A surface that mixes oily side chains with charged ones poses a double problem: a binder must cover the hydrocarbon without stranding polar groups away from water. The site considered here, on a resolvase, is such a surface, built from helices, strands and loops. The binder is an antibody Fv, with residues numbered sequentially along each chain. All structures and outcomes come from computation, not from experiment.

Target sequence: MSFILARQISSKKHMKRWRINIAKKSKTKGSSYELKIAKLLTSWWGGGNFSRVPASGGLHWGTDQRVAGDIVPPPEAEFPFVIECKKREEWTMDHILLDIGQPKDWWAQVVNDARRVKLVPILIFSRNRAKDFIMLPYTSEMYDKLNKVDKSAMITTVSIKNIRDEIQLFDVIVSTYESLTQVPIPEVKEYASSVDWDRYKGEYE

Starting design: VH: DVQLQQSGAELVRPGASVKLSCKASGYTFTHQFMHWVKQTPVHGLEWIGAIFPKFGVSAYSQKFKGKATKTADKSSSTAYMELRSLTSEDSAVYYCTIKKTPQSGLDYWGQGTLVTVSS VL: DIVMTQSPKSMSMSVGERVTLSCKASENHVLLVSWYQQKPEQSPKLLIYGISKRYTGVPDRFTGSGSATDFTLTLSSVQAEDLADYYCGQTLQRRVTFGAGTKLELK

Backbone model:
């Protein structure tokens, strides 16, 4: 009786710890890509160091910094974007072009983050041995700037469903992070201050 | 100026196949979806499908899966659509068309290709 | 796929009349609604996109409107040159669907 019960309790406790260890490994992989992107943003934007959002939920941050996606900009940078970072192997460009699969979920995530802090969403995503791709709201002006330096830049529409199962449409540019850094920062700031990216503003308040 | 030049009219027998072409100019052919649309007096305009030439990515209307196959030749900026196992119901005018920007509708159309399936 | 239900199938009118064509979508929030004009032996021509935006060169008498599932094309004063077939259409997820069309005829 006691040996059998002790083995059952120990087995359940071992399985719980195993699941916890798997979750930690997954966060460490996501944290590695977030750190890469934070370093890239630091080198590009200026105004101080960008960092990743801490994985633990116990620390108190300023409200704006805590809810700003995967990347924490330095306060002096006046960074107008919310960044979500995804490095995954199960996606292809076909998914983006056909508006299917995981990239739609990632876009929904960054849209929700951007809505909370009233900033402009950018999704940064990749897979092993690939460029750092970006997805950001479409304007003809920004597309023209990106297309001059990235002949593979594309325009597409992403549809997502909200919690009420209603379809929401977003016109986006798909390009590379490298190409975005070749657009002068004052022009990136102008884009961010003028883009009207959320047709559904007010429907979720 | 965007131009879509389609191949000439086809008179074909039931059971045969036909391959239609659409030569594009005036835009970056590889980076826009090329759409194909069927028109008959009975059904009006019906979307067949689209292809993104750079990657060969295709979408099809469920009705036309198995009937139509789309390809693209990037070096000649030409899209193709093959219709197989033709019947009299495939007699129609076929258009190629594009959306030049994501905000617009289908703003550029080819002149159309008449396909007549007759025994 | 989103179904676009267009009405009426045809209508007869006189020059100068106000005409309203209807198109209903099977789903809400169809924001990429467009209207096309097709004259005999011609390719379709884009008139209205984004529900209500007039394409370049389209006369002011053409007005698109609508919300949710109900969309309309209004001709404020029909001209003889407006006699044609009219189609509504939408694009979502790179997929296109058209209404069955409305024929405008001279009375």
């Amino acid at each position: 009786m006691s040996f059998i019960l002790a083995r059952q309790i120990s087995s359940k406790k071992h399985m719980k710890r195993w699941r916890i260890n798997i979750a930690k490994k997954s966060k460490t992989k996501g944290s590695s890509y977030e750190l890469k992107i934070a370093k890239l943003l630091t080198s590009w934007w200026g105004g101080g160091n960008f960092s990743r959002v801490p994985a633990s939920g116990g620390l108190h941050w300023g409200t704006d910094q805590r809810v700003a996606g995967d990347i924490v900009p330095p306060p002096e940078a006046e960074f107008p974007f919310v960044i979500e970072c995804k490095k995954r192997e199960e996606w292809t460009m076909d998914h983006i072009l056909l508006d299917i699969g995981q990239p739609k979920d990632w876009w929904a995530q960054v849209v929700n983050d951007a809505r909370r802090v009233k900033l402009v969403p950018i999704l940064i995503f990749s897979r092993n041995r690939a460029k750092d791709f970006i997805m950001l709201p479409y304007t003809s002006e920004m597309y023209d700037k990106l297309n001059k330096v990235d002949k593979s830049a594309m325009i597409t529409t992403v549809s997502i469903k909200n919690i009420r199962d209603e379809i929401q449409l977003f016109d986006v540019i798909v390009s590379t992070y490298e190409s975005l850094t070749q657009v002068p920062i004052p022009e990136v700031k102008e884009y961010a201050s003028s883009v009207d990216w959320d047709r559904y503003k007010g429907e979720y308040e | 100026d965007v131009q879509l030049q389609q191949s000439g009219a086809e008179l074909v027998r039931p059971g045969a196949s036909v391959k239609l072409s659409c030569k594009a100019s005036g835009y970056t052919f590889t980076h826009q979806f090329m759409h194909w649309v069927k028109q008959t007096p009975v059904h009006g305009l019906e979307w067949i499908g689209a292809i993104f030439p750079k990657f060969g990515v295709s979408a099809y209307s469920q009705k036309f899966k198995g009937k139509a196959t789309k390809t693209a030749d990037k070096s000649s900026s030409t899209a193709y659509m093959e219709l197989r196992s033709l019947t009299s119901e495939d007699s129609a005018v076929y258009y190629c068309t594009i959306k030049k920007t994501p905000q617009s509708g289908l703003d550029y159309w080819g002149q159309g290709t008449l396909v007549t399936v007759s025994s | 796929d989103i179904v676009m239900t267009q009405s009426p199938k045809s209508m007869s009118m006189s020059v100068g009349e106000r005409v309203t064509l209807s198109c209903k979508a099977s789903e809400n929030h169809v924001l990429l609604v467009s209207w096309y004009q097709q004259k005999p032996e011609q390719s379709p021509k884009l008139l209205i996109y984004g529900i209500s935006k007039r394409y370049t060169g389209v006369p002011d008498r053409f007005t698109g409107s609508g919300s949710a599932t109900d969309f309309t094309l209004t001709l404020s004063s029909v001209q003889a040159e407006d006699l044609a077939d009219y189609y509504c259409g939408q694009t979502l997820q790179r997929r296109v669907t058209f209404g069955a069309g409305t024929k405008l005829e001279l009375k």

Binder residues are labelled heavy-chain or light-chain; all others belong to the target.

The first design makes the heavy-chain mutation P102Y in CDR-H3, where the proline rests against Ile155. It ranks far worse than the start. No reliable binding pose emerges, so we can only infer that tyrosine is too bulky here or that the loop depends on proline's rigidity.

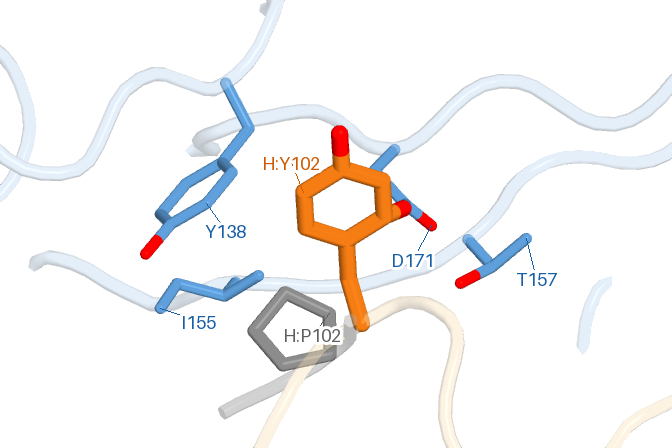
Heavy-chain P102Y near Ile155, Thr157 and Asp171, with the old side chain gray, the new one orange and target residues blue. Throughout, dashed lines are the polar contacts of just the one model drawn; the text goes by what most predictions agree on, which may be fewer bonds.

Light-chain R94D replaces a CDR-L3 arginine that hydrogen-bonds to Thr156 and the backbone of Thr157. This mutation is predicted to diminish binding sharply, and the complex cannot be modelled with confidence. Aspartate has neither arginine's reach nor its hydrogen-bond donors, and it would bring negative charge toward Asp99.

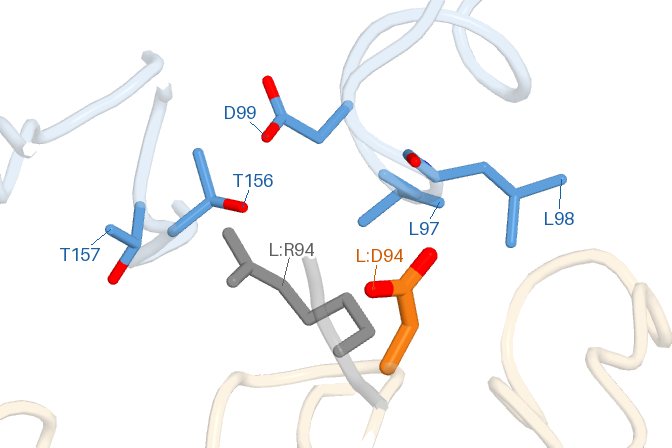
Light-chain R94D, laid onto the earlier pose, with Leu97, Asp99, Thr156 and Thr157.

In CDR-H2, heavy-chain F55V changes a ring that lies across Met93, Leu97 and Met154. The design underperforms the start in silico. Its pose is uncertain, but valine is plausibly too short to span this hydrophobic patch.

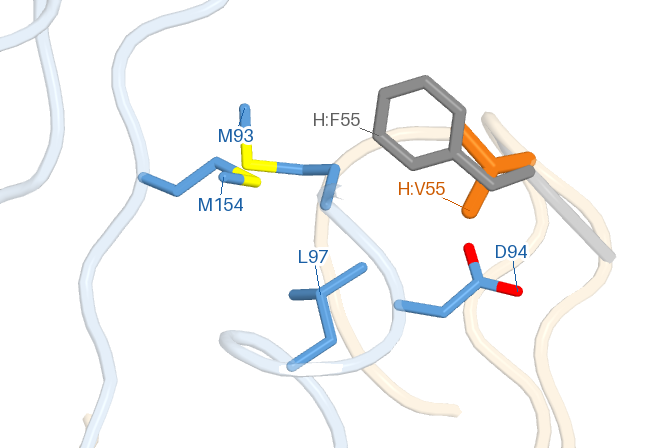
Heavy-chain F55V, laid onto the earlier pose, with Met93, Leu97 and Met154.

Now consider heavy-chain T101H together with light-chain L31I. The threonine makes no lasting contact with the target, while the leucine, in CDR-L1, touches Leu169. The pair ranks better than the start and is carried forward. The new histidine also lacks a stable partner, and the isoleucine still meets Leu169. The contacts therefore do not explain the gain, and neither mutation can be credited alone.

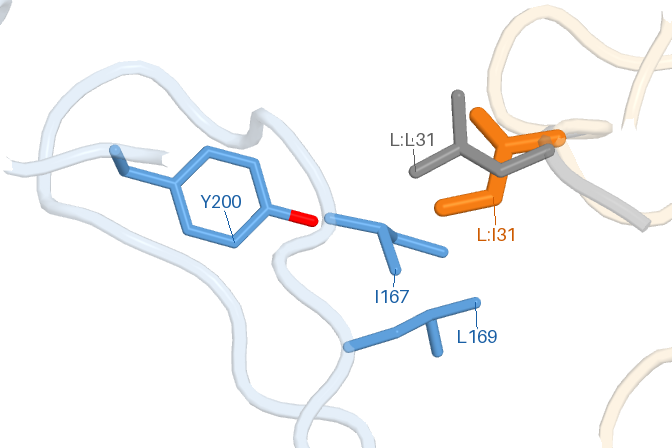
Light-chain L31I near Ile167 and Leu169, with the old binder laid onto the new pose.

The next design combines heavy-chain H31N with light-chain L92V. In the best design so far, this CDR-H1 histidine hydrogen-bonds to the Lys151 backbone and touches Ser152, and the leucine contacts Ile167. The combination is predicted to boost binding, so both mutations stay. The asparagine hydrogen-bonds to Tyr143, while the valine makes no persistent contact. Neighbours fill in: heavy-chain Lys54 bonds to the Lys151 backbone, light-chain Ile31 reaches Ile167, and light-chain His29 meets Asp165. The benefit may come from this redistribution as a whole.

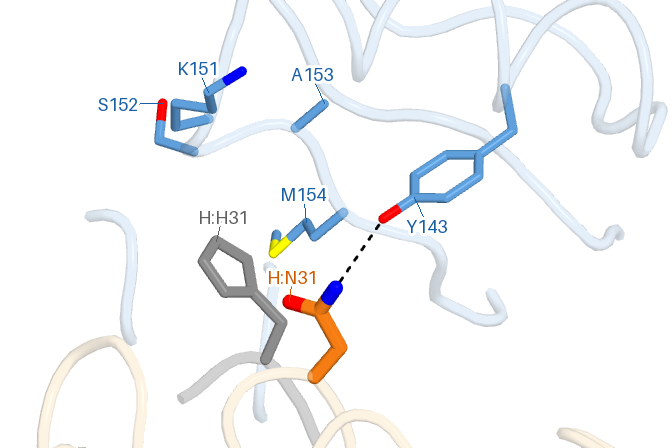
Heavy-chain H31N with Tyr143, Lys151 and Ser152.

Heavy-chain V57F alters a CDR-H2 valine that nestles against Asp94, Leu97 and Leu98 on a target helix. It ranks far below the best design so far and yields no dependable pose. A phenyl ring probably overfills this spot, since added hydrophobic surface helps only where there is room for it.

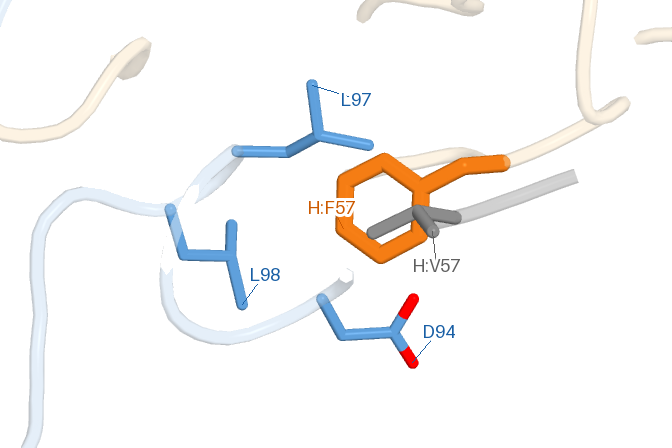
Heavy-chain V57F with Asp94, Leu97 and Leu98.

Heavy-chain K54S and F55I change adjacent residues. The lysine touches Ser152 and hydrogen-bonds to the backbones of Lys151 and Ala153, while the phenylalanine covers Met93 and Leu97. In silico, this design underperforms by a wide margin. Isoleucine keeps both hydrophobic partners, but serine no longer engages the target. Heavy-chain Asn31 picks up the Lys151 backbone, whereas heavy-chain Phe33 loses Leu98 and light-chain His29 loses Asp165. Either the missing lysine or the missing ring could be responsible.

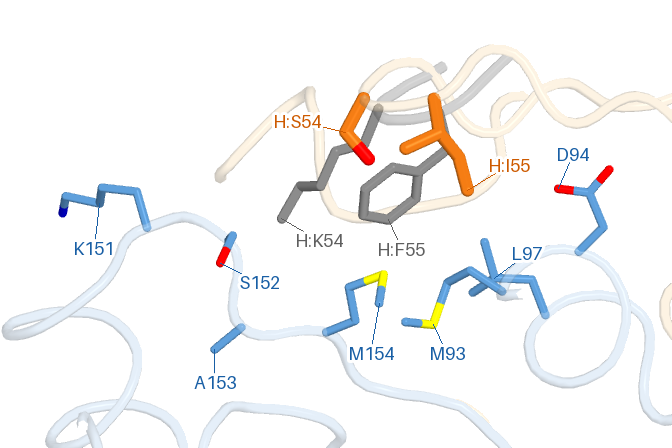
Heavy-chain K54S and F55I with Met93, Leu97, Lys151, Ser152 and Ala153.

Another design pairs heavy-chain F52V and S58R. The phenylalanine bridges Leu97 and Met154, and the serine only grazes Leu98. Predicted binding diminishes greatly. Valine falls out of contact, arginine is as peripheral as serine was, and heavy-chain Asn31 trades Tyr143 for the Lys151 backbone. Lost aromatic packing is a likely cause, although the pairing prevents a firm assignment.

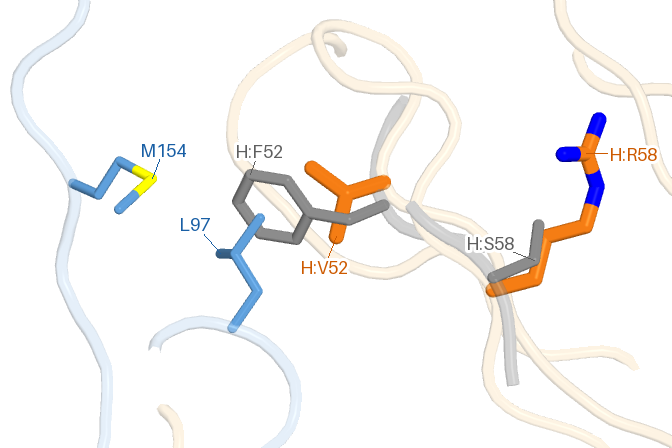
Heavy-chain F52V and S58R with Leu97 and Met154.

Heavy-chain F52A and F55M replace both CDR-H2 rings, which together cover Met93, Leu97 and Met154. The result ranks far worse than the best design so far, and no trustworthy pose is found. Alanine presumably leaves a gap that a flexible methionine nearby cannot make up for.

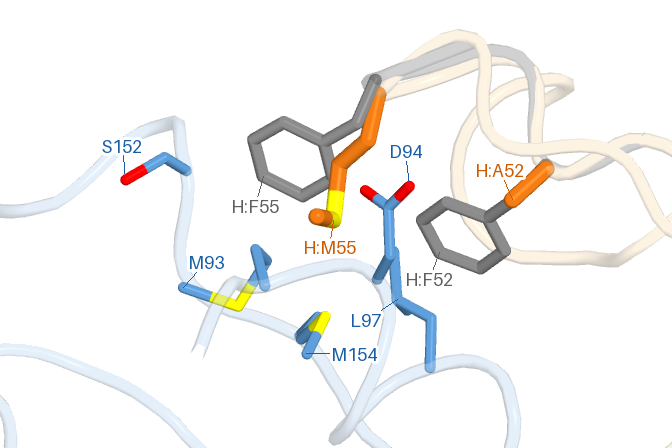
Heavy-chain F52A and F55M, laid onto the earlier pose, with Met93, Leu97 and Met154.

Heavy-chain T28D changes a CDR-H1 threonine with no regular partner on the target. This design outperforms the best design so far in silico and takes its place. The aspartate just brushes Tyr143, heavy-chain Asn31 gains contact with Met154, and light-chain His29 lets go of Asp165. These shifts offer no clear explanation, though the charge might subtly reposition the loop.

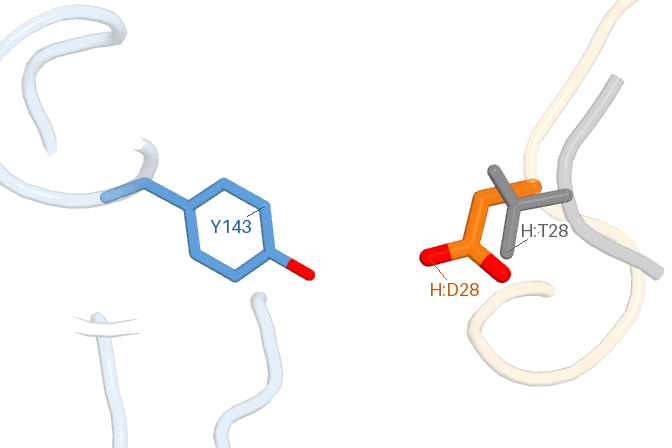
Heavy-chain T28D with Tyr143.

Next come heavy-chain V57Q and light-chain I31L, which restores that position's original residue. The valine sits against Asp94, Leu97 and Leu98, and the isoleucine against Ile167 and Leu169. Together the mutations are predicted to diminish binding severely, and the pose becomes unreliable. Glutamine, like phenylalanine before it, may be too large for the valine's place, but the light-chain reversion could also contribute.

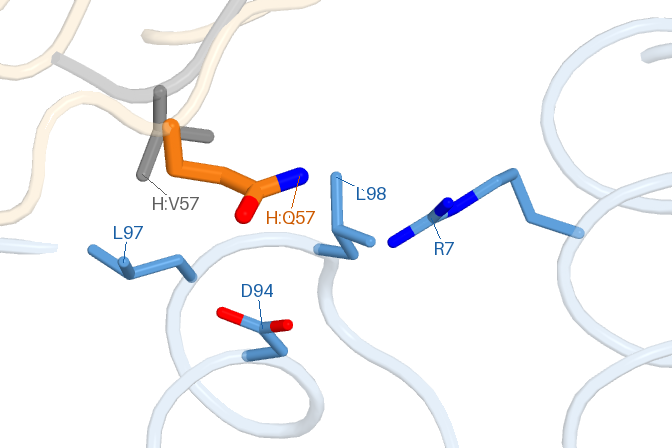
Heavy-chain V57Q with Asp94, Leu97 and Leu98.

Heavy-chain Q103Y is combined with light-chain R94Q. The CDR-H3 glutamine lies against Leu169 and Asp171 and hydrogen-bonds to Asp171 and Arg199. The arginine now touches Leu97 and Leu98 and bonds to Thr156 and the backbones of Leu97 and Thr157. The design ranks worse. Tyrosine keeps Leu169 and Asp171 and adds Tyr200, but loses the bond to Arg199. The new light-chain glutamine retains only Leu98, and heavy-chain Phe55 slips off Leu97. Losing the arginine's hydrogen bonds is a plausible cause, consistent with R94D, though the tyrosine may share the blame.

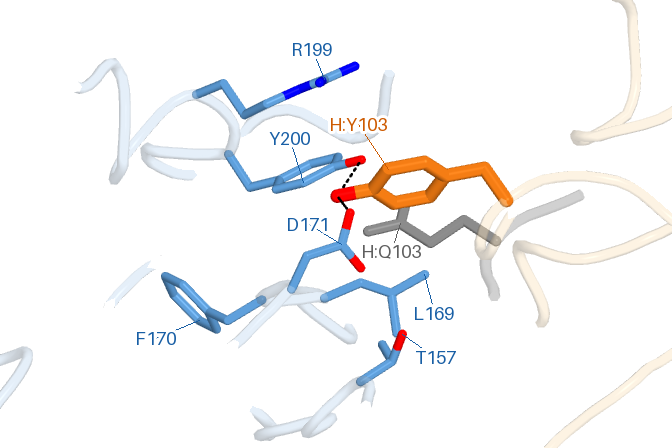
Heavy-chain Q103Y with Leu169, Asp171, Arg199 and Tyr200.

Heavy-chain N31K revisits CDR-H1, where the asparagine bonds to Tyr143 and touches Met154. This mutation is predicted to boost binding and is kept. Lysine hydrogen-bonds to Tyr143, Asn147 and the backbones of Lys151 and Ala153, and also rests on Ala153. Heavy-chain Lys54 gives up its bonds to those backbones. A long side chain ending in an ammonium group seems to serve this cluster of oxygen atoms better than histidine or asparagine does.

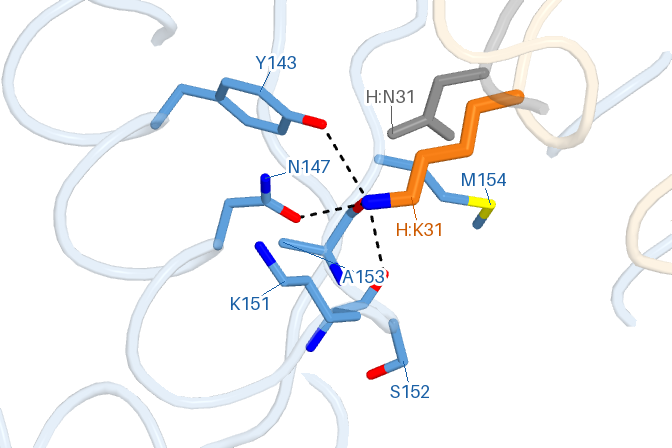
Heavy-chain N31K with Tyr143, Asn147, Lys151 and Ala153.

Heavy-chain F55Y adds a hydroxyl to the ring covering Met93, Leu97 and Met154. The design falls far behind the best design so far in silico. Tyrosine touches the same residues, so the contacts do not account for the drop. Perhaps the hydroxyl crowds the patch or sheds water without finding a partner.

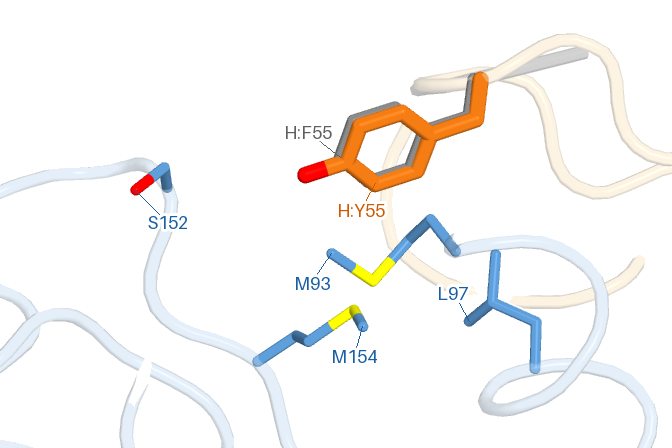
Heavy-chain F55Y with Met93, Leu97 and Met154.

The best design overall is thus the one produced by N31K. Relative to the start, it carries heavy-chain T28D, H31K and T101H and light-chain L31I and L92V. It ranks far better than the start, and its interface is modelled with confidence.

Final design: VH: DVQLQQSGAELVRPGASVKLSCKASGYDFTKQFMHWVKQTPVHGLEWIGAIFPKFGVSAYSQKFKGKATKTADKSSSTAYMELRSLTSEDSAVYYCTIKKHPQSGLDYWGQGTLVTVSS VL: DIVMTQSPKSMSMSVGERVTLSCKASENHVILVSWYQQKPEQSPKLLIYGISKRYTGVPDRFTGSGSATDFTLTLSSVQAEDLADYYCGQTVQRRVTFGAGTKLELK

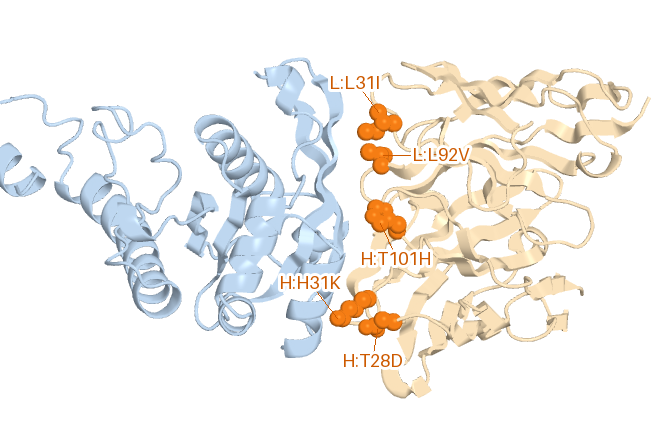
The final complex, with the target pale blue, the binder pale orange and the side chains that differ from the start as orange spheres.

What does this target want? The predictions favor a close-fitting hydrophobic cover over Met93, Leu97, Leu98 and Met154, supplied by heavy-chain Phe52, Phe55 and the compact Val57, alongside Phe33, which was never varied. Light-chain Ile31 and Leu32 provide further aliphatic contact around Ile167 and Leu169. At the polar margins, the predictions favor long hydrogen-bond donors: heavy-chain Lys31 for the oxygens around Tyr143, Asn147 and Lys151, and light-chain Arg94 for Thr156 and nearby backbone. Heavy-chain Pro102 and Gln103 are best retained, while Asp28 is favored for reasons that remain unclear. The changes to avoid, judging by these predictions, are shrinking the CDR-H2 rings, adding a hydroxyl at heavy-chain 55, putting bulk at heavy-chain 57 or 102, and placing a shorter or acidic residue at light-chain 94.